Client: The target is a DUF6985 domain-containing protein: MNKIKMNIWGRDFDLPVMIKQFKGKEITDVQKDAVEKFVTCEKVVNEVKDDVEKYVIKNGLKDTGMDSVDNIFKYVIPKTISVPKAKKRVVAIMCNFKFDMEHGLAIVFEDEKLKKIGPQDIVL

My starting nanobody is: QLQLVESGGGLVQAGGSMRLSCAASGSVSGYVFGWHRQAPGKQRELVAAIFSRGTNYDDSVKGRFTISRDNTKNTVYLQMNSLKVEDTAVYYCARFGIIIGNSQYWGQGTQVTVSS

Predicted complex (target, then binder):
């Protein structure tokens, strides 16, 4: 299984790459391009830390009486990289999320820019 | 184990051109390569990448730098034109590990100094 090595918010990760593939269909050139380009996106991923922290606050931490994140890895742990079948280059970092262990958290990038943050099931 | 050796750096006046070479001990075809640079006191940054289908550049070098490769010589190049003082850095060649294993390979670096 292919993996992407990336330093994310000061910690090294070896993240398995899960490319969505339907029975009898090959992965698309768009998916291949998405994986290759995402390898080079360490800066982009690190730049979205503040956006992920805001999501953490809004979707759980605020209800505990806290309004800032002192250590993001208490709440969000990157686990895998998902590459859905899409017309554009879409890559998502699929994370465990302390305040929703069932649905987790996905950081979705489209064309190497942050698109959205939400539960993992927003990635199809 | 893959070895990468950069060469071609040196001193150049602003507005000038320089070509860096990254000689690989194995095939460069089918792999993702990047040129990174690190200026004193700054973090290493990716400035150019070459993919199976196409290339990409940091905005600060678009239109001035061109990454390419020669599969018969197992070499990756960075052509740098219209050089600016802020391009002064140690330049590193790297192969990203996404196709076979997850090992990332780096060269030793080559100094580029752009004088005004």
């Amino acid at each position: 299984m292919n993996k992407i090595k990336m330093n994310i918010w000061g910690r090294d990760f070896d993240l398995p790459v899960m490319i969505k593939q339907f029975k009898g269909k090959e992965i698309t050139d768009v998916q291949k391009d998405a994986v290759e380009k995402f390898v080079t996106c360490e800066k982009v991923v690190n730049e979205v830390k503040d956006d992920v922290e805001k999501y953490v606050i809004k979707n759980g931490l605020k209800d505990t009486g806290m309004d800032s994140v002192d250590n993001i890895f208490k709440y969000v742990i990157p686990k895998t990289i998902s590459v859905p079948k899409a017309k554009k280059r879409v890559v998502a970092i699929m994370c465990n999320f302390k305040f929703d262990m069932e649905h987790g958290l996905a950081i979705v990038f489209e064309d190497e820019k942050l698109k959205k943050i939400g539960p993992q099931d927003i990635v199809l | 184990q893959l070895q990468l050796v950069e060469s071609g750096g040196g001193l150049v006046q602003a507005g000038g051109s320089m070509r860096l070479s990254c000689a690989a001990s194995g095939s460069v075809s089918g792999y993702v390569f990047g040129w990174h640079r690190q200026a004193p006191g700054k973090q290493r940054e990716l400035v150019a990448a070459i993919f199976s289908r196409g290339t990409n550049y940091d905005d600060s070098v678009k239109g001035r730098f061109t990454i390419s490769r020669d599969n018969t010589k197992n070499t990756v190049y960075l052509q740098m034109n219209s050089l600016k003082v802020e391009d002064t850095a140690v330049y590193y060649c790297a192969r990203f590990g996404i196709i076979i294993g997850n090992s990332q390979y780096w060269g030793q670096g080559t100094q580029v100094t752009v004088s005004s």

Where does it sit?

Consultant: Mainly against a target helix bearing Glu36, Lys37, Val39 and Thr40. Numbering is sequential along each chain, with no antibody scheme. All structures and outcomes here are computed predictions rather than laboratory measurements.

Client: The first step is A49L, in CDR2. The binder's Ala49 only grazes target Thr40.

Consultant: It ranks far lower than the start, which remains our baseline, the best design so far. No reliable pose emerges; leucine may be too bulky here.

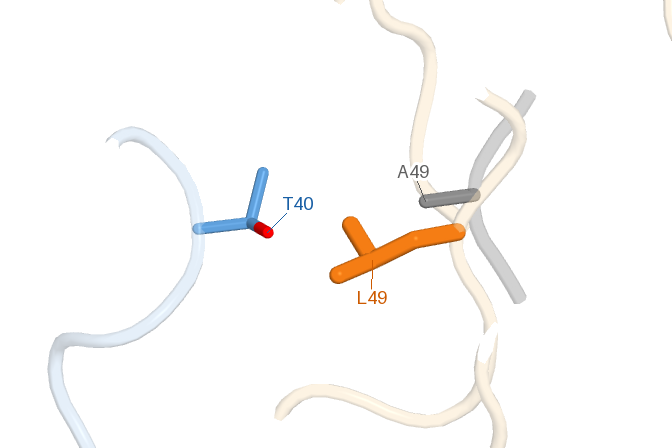
A49L beside target Thr40, with the old side chain gray, the new one orange and the target blue. Each close-up shows one of several predicted models, with close polar atoms joined by dashes; the description keeps to bonds found in a majority of the models.

Client: What about V32T with S52D? Val32 in CDR1 rests against target Glu36, and Ser52 in CDR2 hydrogen-bonds to it through backbone and side chain.

Consultant: The modelled interface deteriorates sharply, leaving no dependable pose. Aspartate may repel the glutamate, though this step cannot separate the two mutations.

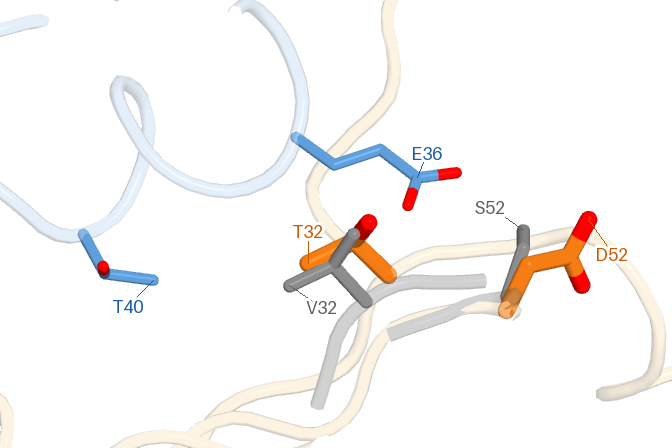
V32T and S52D with target Glu36 and Thr40.

Client: And S52F alone, replacing the serine bonded to target Glu36?

Consultant: That is predicted to weaken binding greatly. The nanobody has no convincing placement, perhaps because the ring adds bulk and lacks serine's hydroxyl.

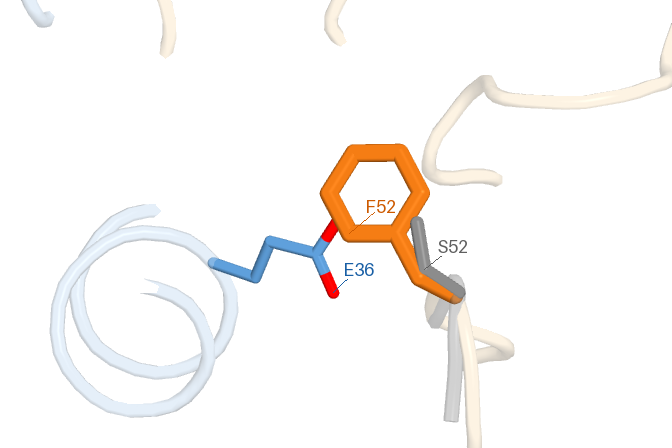
S52F laid onto the earlier pose, beside target Glu36.

Client: In CDR3, Phe96 lies against target Val39 and Thr40. What does F96Y do?

Consultant: It ranks higher and joins the baseline. Tyrosine keeps an aromatic ring against the same residues, so the contacts do not explain the gain.

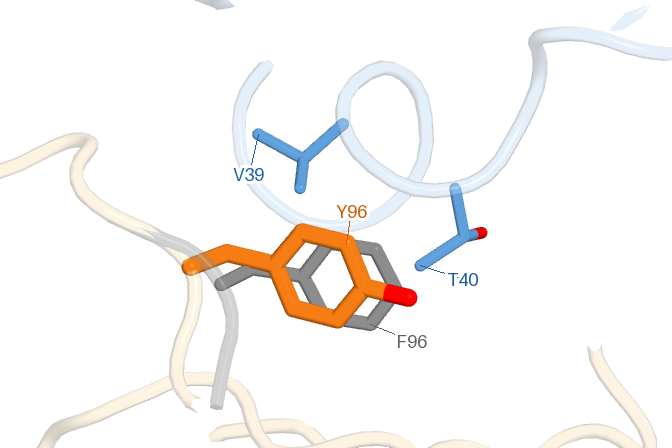
F96Y with target Val39 and Thr40.

Client: How does A49T fare, at the alanine that brushes target Thr40?

Consultant: It ranks lower, so alanine stays. Threonine makes fuller contact with target Thr40, but its branched side chain may crowd the spot. More contact is not automatically better.

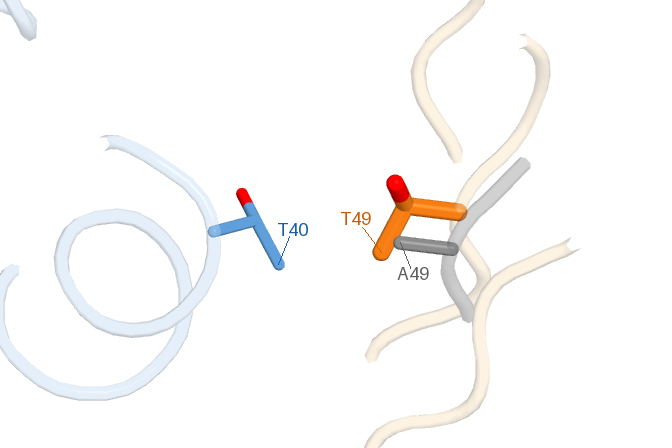
A49T beside target Thr40.

Client: Next come I99F and I100N in CDR3. Ile99 skims target Asn2, while Ile100 rests against it.

Consultant: The modelled interface improves greatly, and both mutations carry forward. Phe99 packs against target Asn2 and Val35, Asn100 makes a backbone hydrogen bond to target Asn2, and the binder's Ile98 gains a backbone-to-backbone bond with target Lys3. The larger ring may bridge the target's helix and N-terminus, but neither mutation can take sole credit.

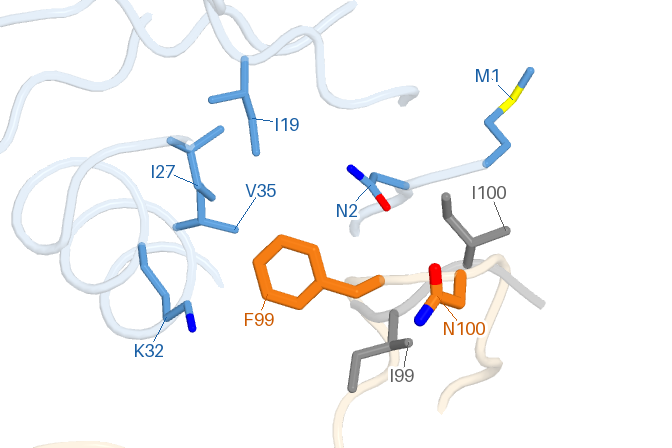
I99F and I100N with target Met1, Asn2, Ile19, Ile27, Lys32 and Val35.

Client: What of F51L with I98L? Phe51 in CDR2 covers target Glu36, Lys37 and Thr40. Ile98 touches target Val35, Glu36 and Val39, besides its backbone bond.

Consultant: The pair is predicted to weaken binding and is dropped. Leu51 keeps the same partners. Leu98 loses target Val35, and its backbone bond moves from target Lys3 to Asn2. The binder's Phe99 and Asn100 lose their hold on target Asn2, although Phe99 gains target Lys32 and Ala49 meets target Thr40. CDR3 may fit less well, but either mutation could be responsible.

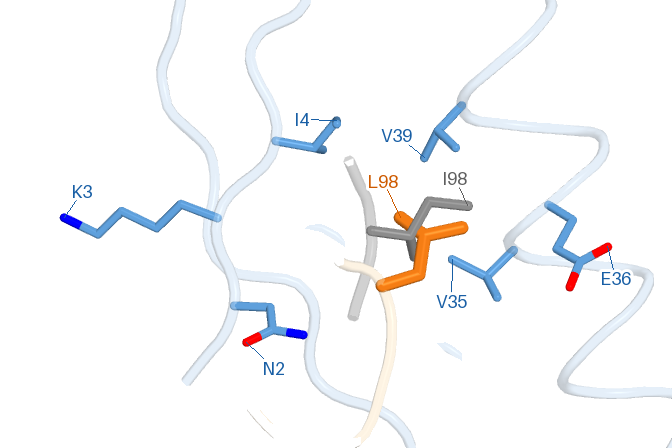
I98L with target Asn2, Lys3, Ile4, Val35, Glu36 and Val39.

Client: Suppose F51T alone replaces the ring over target Glu36, Lys37 and Thr40?

Consultant: It ranks far below the baseline, without a trustworthy pose. Glutamate and lysine have hydrocarbon stems that a ring can lie across, and threonine is probably too short to cover them.

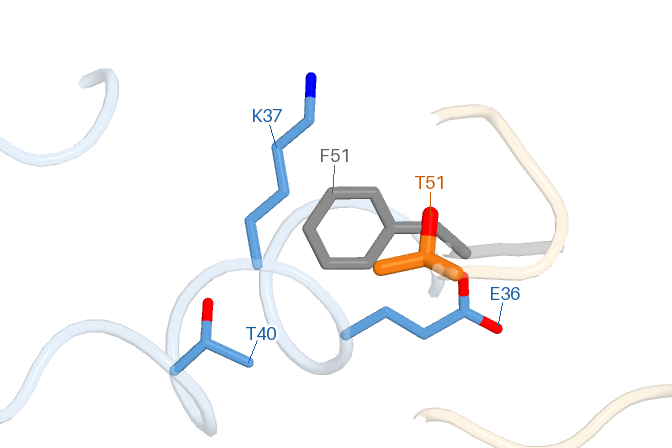
F51T with target Glu36, Lys37 and Thr40.

Client: F51H puts a different ring at that same patch. What happens?

Consultant: Predicted binding weakens greatly, and the placement is uncertain. Histidine is smaller and more polar, which suggests that a broad nonpolar face matters.

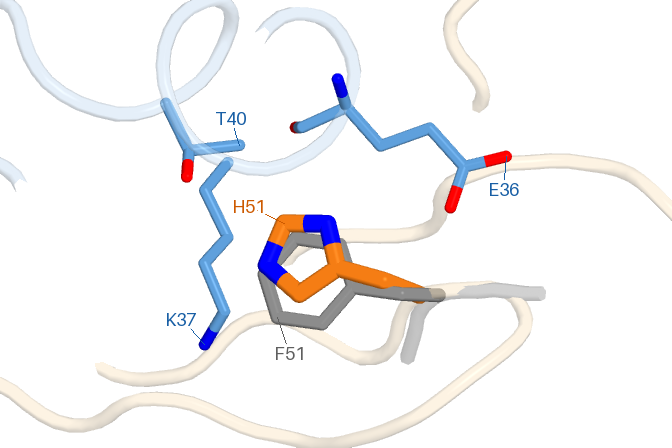
F51H with target Glu36, Lys37 and Thr40.

Client: And F51S with G101S? Phe51 lies on the helix, while Gly101 in CDR3 shares a backbone hydrogen bond with target Met1.

Consultant: This ranks far lower too, with no settled pose. Losing the ring could suffice, judging from the other replacements, so the effect of G101S is unknown.

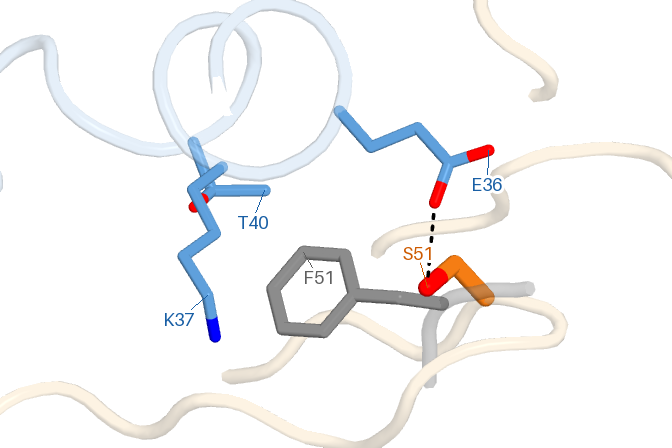
F51S with target Glu36, Lys37 and Thr40.

Client: What does S52D do by itself, at the serine bonded to target Glu36?

Consultant: The modelled interface deteriorates severely. Asp52 hardly reaches that glutamate, consistent with charge repulsion. The binder's Phe51, Ile98 and Phe99 lose contacts with target Thr40, Lys3 and Asn2, respectively. New contacts, including a hydrogen bond from binder Asn56 to target Thr40, do not compensate.

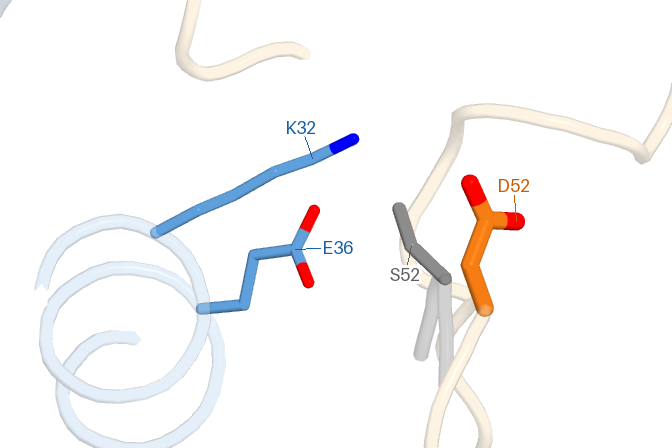
S52D with target Lys32 and Glu36.

Client: Consider Y96F with I98G. Tyr96 meets target Val39 and Thr40; Ile98 touches the helix and bonds to target Lys3.

Consultant: Together they rank far lower. Phe96 keeps its partners, but Gly98 only brushes target Lys3 and Ile4, the pose shifts, and binder Asn100 loses its bond to target Asn2. Glycine removes a nonpolar side chain and may loosen the loop, though undoing F96Y probably contributes.

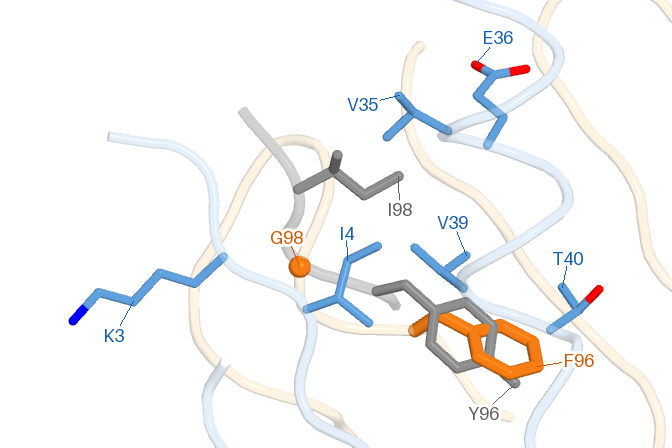
Y96F and I98G with target Lys3, Ile4, Val35, Glu36, Val39 and Thr40.

Client: Arg53 in CDR2 forms salt bridges with target Asp29 and Asp33. How about R53Q?

Consultant: It is predicted to weaken binding, so arginine stays. Gln53 merely grazes target Glu36 and Lys37. A neutral side chain cannot keep the salt bridges, which likely explains the loss.

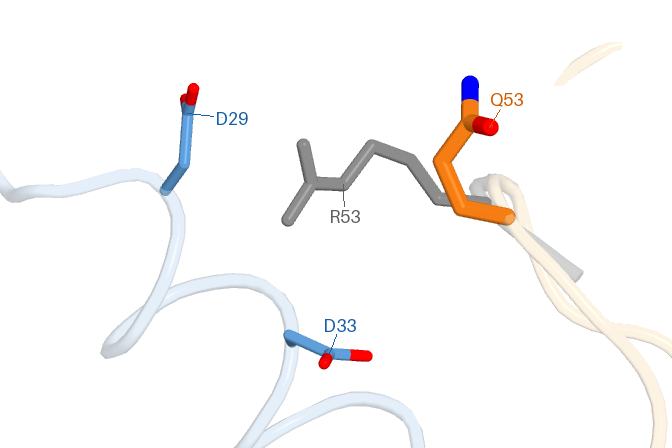
R53Q with target Asp29 and Asp33.

Client: S52Y swaps the serine bonded to target Glu36 for another hydroxyl-bearing residue. How does it rank?

Consultant: Far lower. The backbone bond survives, but the side-chain bond does not. The binder's Arg53, Ile98 and Phe99 also lose contacts, although its Asp58 gains a salt bridge to target Lys43 and its Asn102 meets target Lys3. Tyrosine presumably holds its hydroxyl too far out.

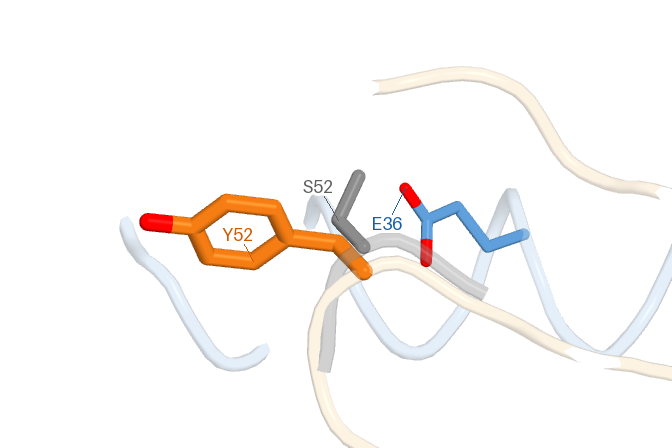
S52Y beside target Glu36.

Client: What about N100R? Asn100 bonds through its backbone to target Asn2.

Consultant: The modelled interface improves, making this the baseline. Arg100 itself has no consistent target contact. Instead, binder Phe99 gains a backbone bond to target Asn2 and reaches target Ile19, while Ile98 trades its bond with target Lys3 for packing against Asn2. The benefit may be indirect, through the loop's shape.

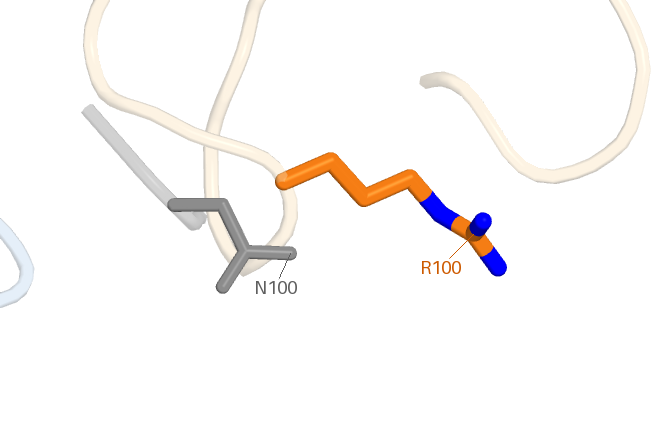
N100R, with the old binder laid onto the new pose and no target residue close enough to draw.

Client: Ile98 now touches target Asn2, Val35, Glu36 and Val39. What does I98V do?

Consultant: The ranking is essentially unchanged, and isoleucine stays. Valine retains only target Val39, so a shorter branched side chain may be enough.

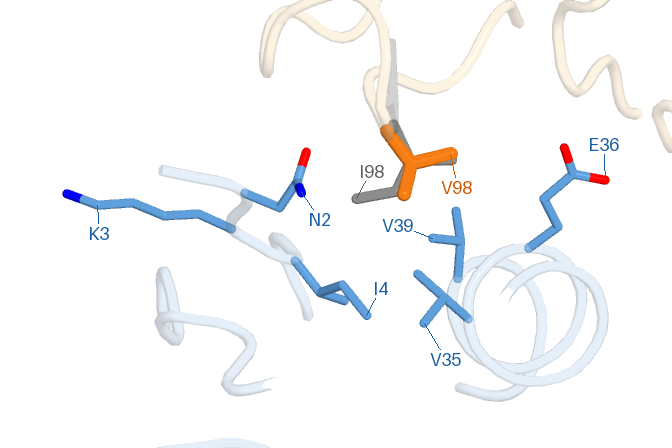
I98V with target Asn2, Lys3, Ile4, Val35, Glu36 and Val39.

Client: And that same I98V with R53Y, replacing the arginine paired with target Asp29 and Asp33?

Consultant: The combination ranks far lower. Tyr53 only skims target Asp33, Glu36 and Lys37. Val98 meets target Val35, Glu36 and Val39, and binder Phe99 stops packing against target Asn2. Since I98V alone changes little, the lost salt bridges are the likelier cause.

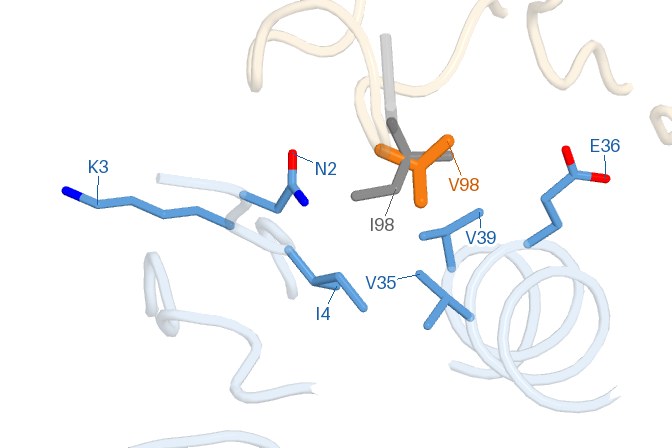
I98V with target Asn2, Lys3, Ile4, Val35, Glu36 and Val39.

Client: Which design is best overall?

Consultant: The one carrying F96Y, I99F and I100R, which ranks far above the start and has a confidently predicted interface: QLQLVESGGGLVQAGGSMRLSCAASGSVSGYVFGWHRQAPGKQRELVAAIFSRGTNYDDSVKGRFTISRDNTKNTVYLQMNSLKVEDTAVYYCARYGIFRGNSQYWGQGTQVTVSS

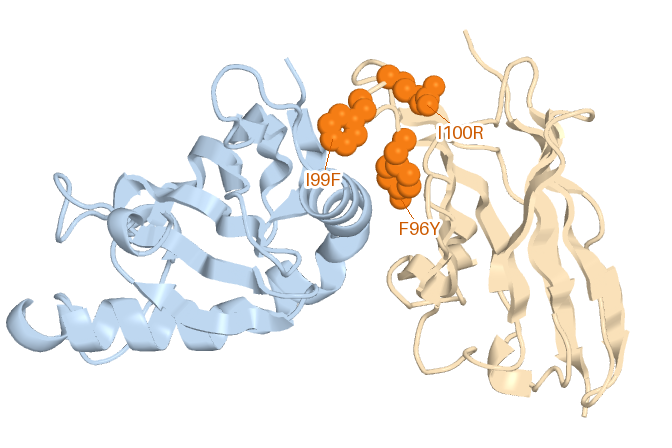
The whole final complex, with the target pale blue, the binder pale orange and side chains that differ from the start as orange spheres.

Client: What does this target want from a binder?

Consultant: In CDR2, the predictions favor a nonpolar ring at 51 over the target helix, a small serine at 52 bonding to target Glu36, and a positive arginine at 53 facing target Asp29 and Asp33. In CDR3, they favor tyrosine at 96 against target Val39 and Thr40, isoleucine or valine at 98, and Phe99 between the target's helix and N-terminus, accompanied by Arg100. The binder's Val32, Leu46, Asp58 and Asn102 add contacts whose individual worth is untested.

The predictions argue against enlarging Ala49, putting small or polar residues at 51, placing bulk or negative charge at 52, removing the charge at 53 and, probably, stripping the side chain from 98.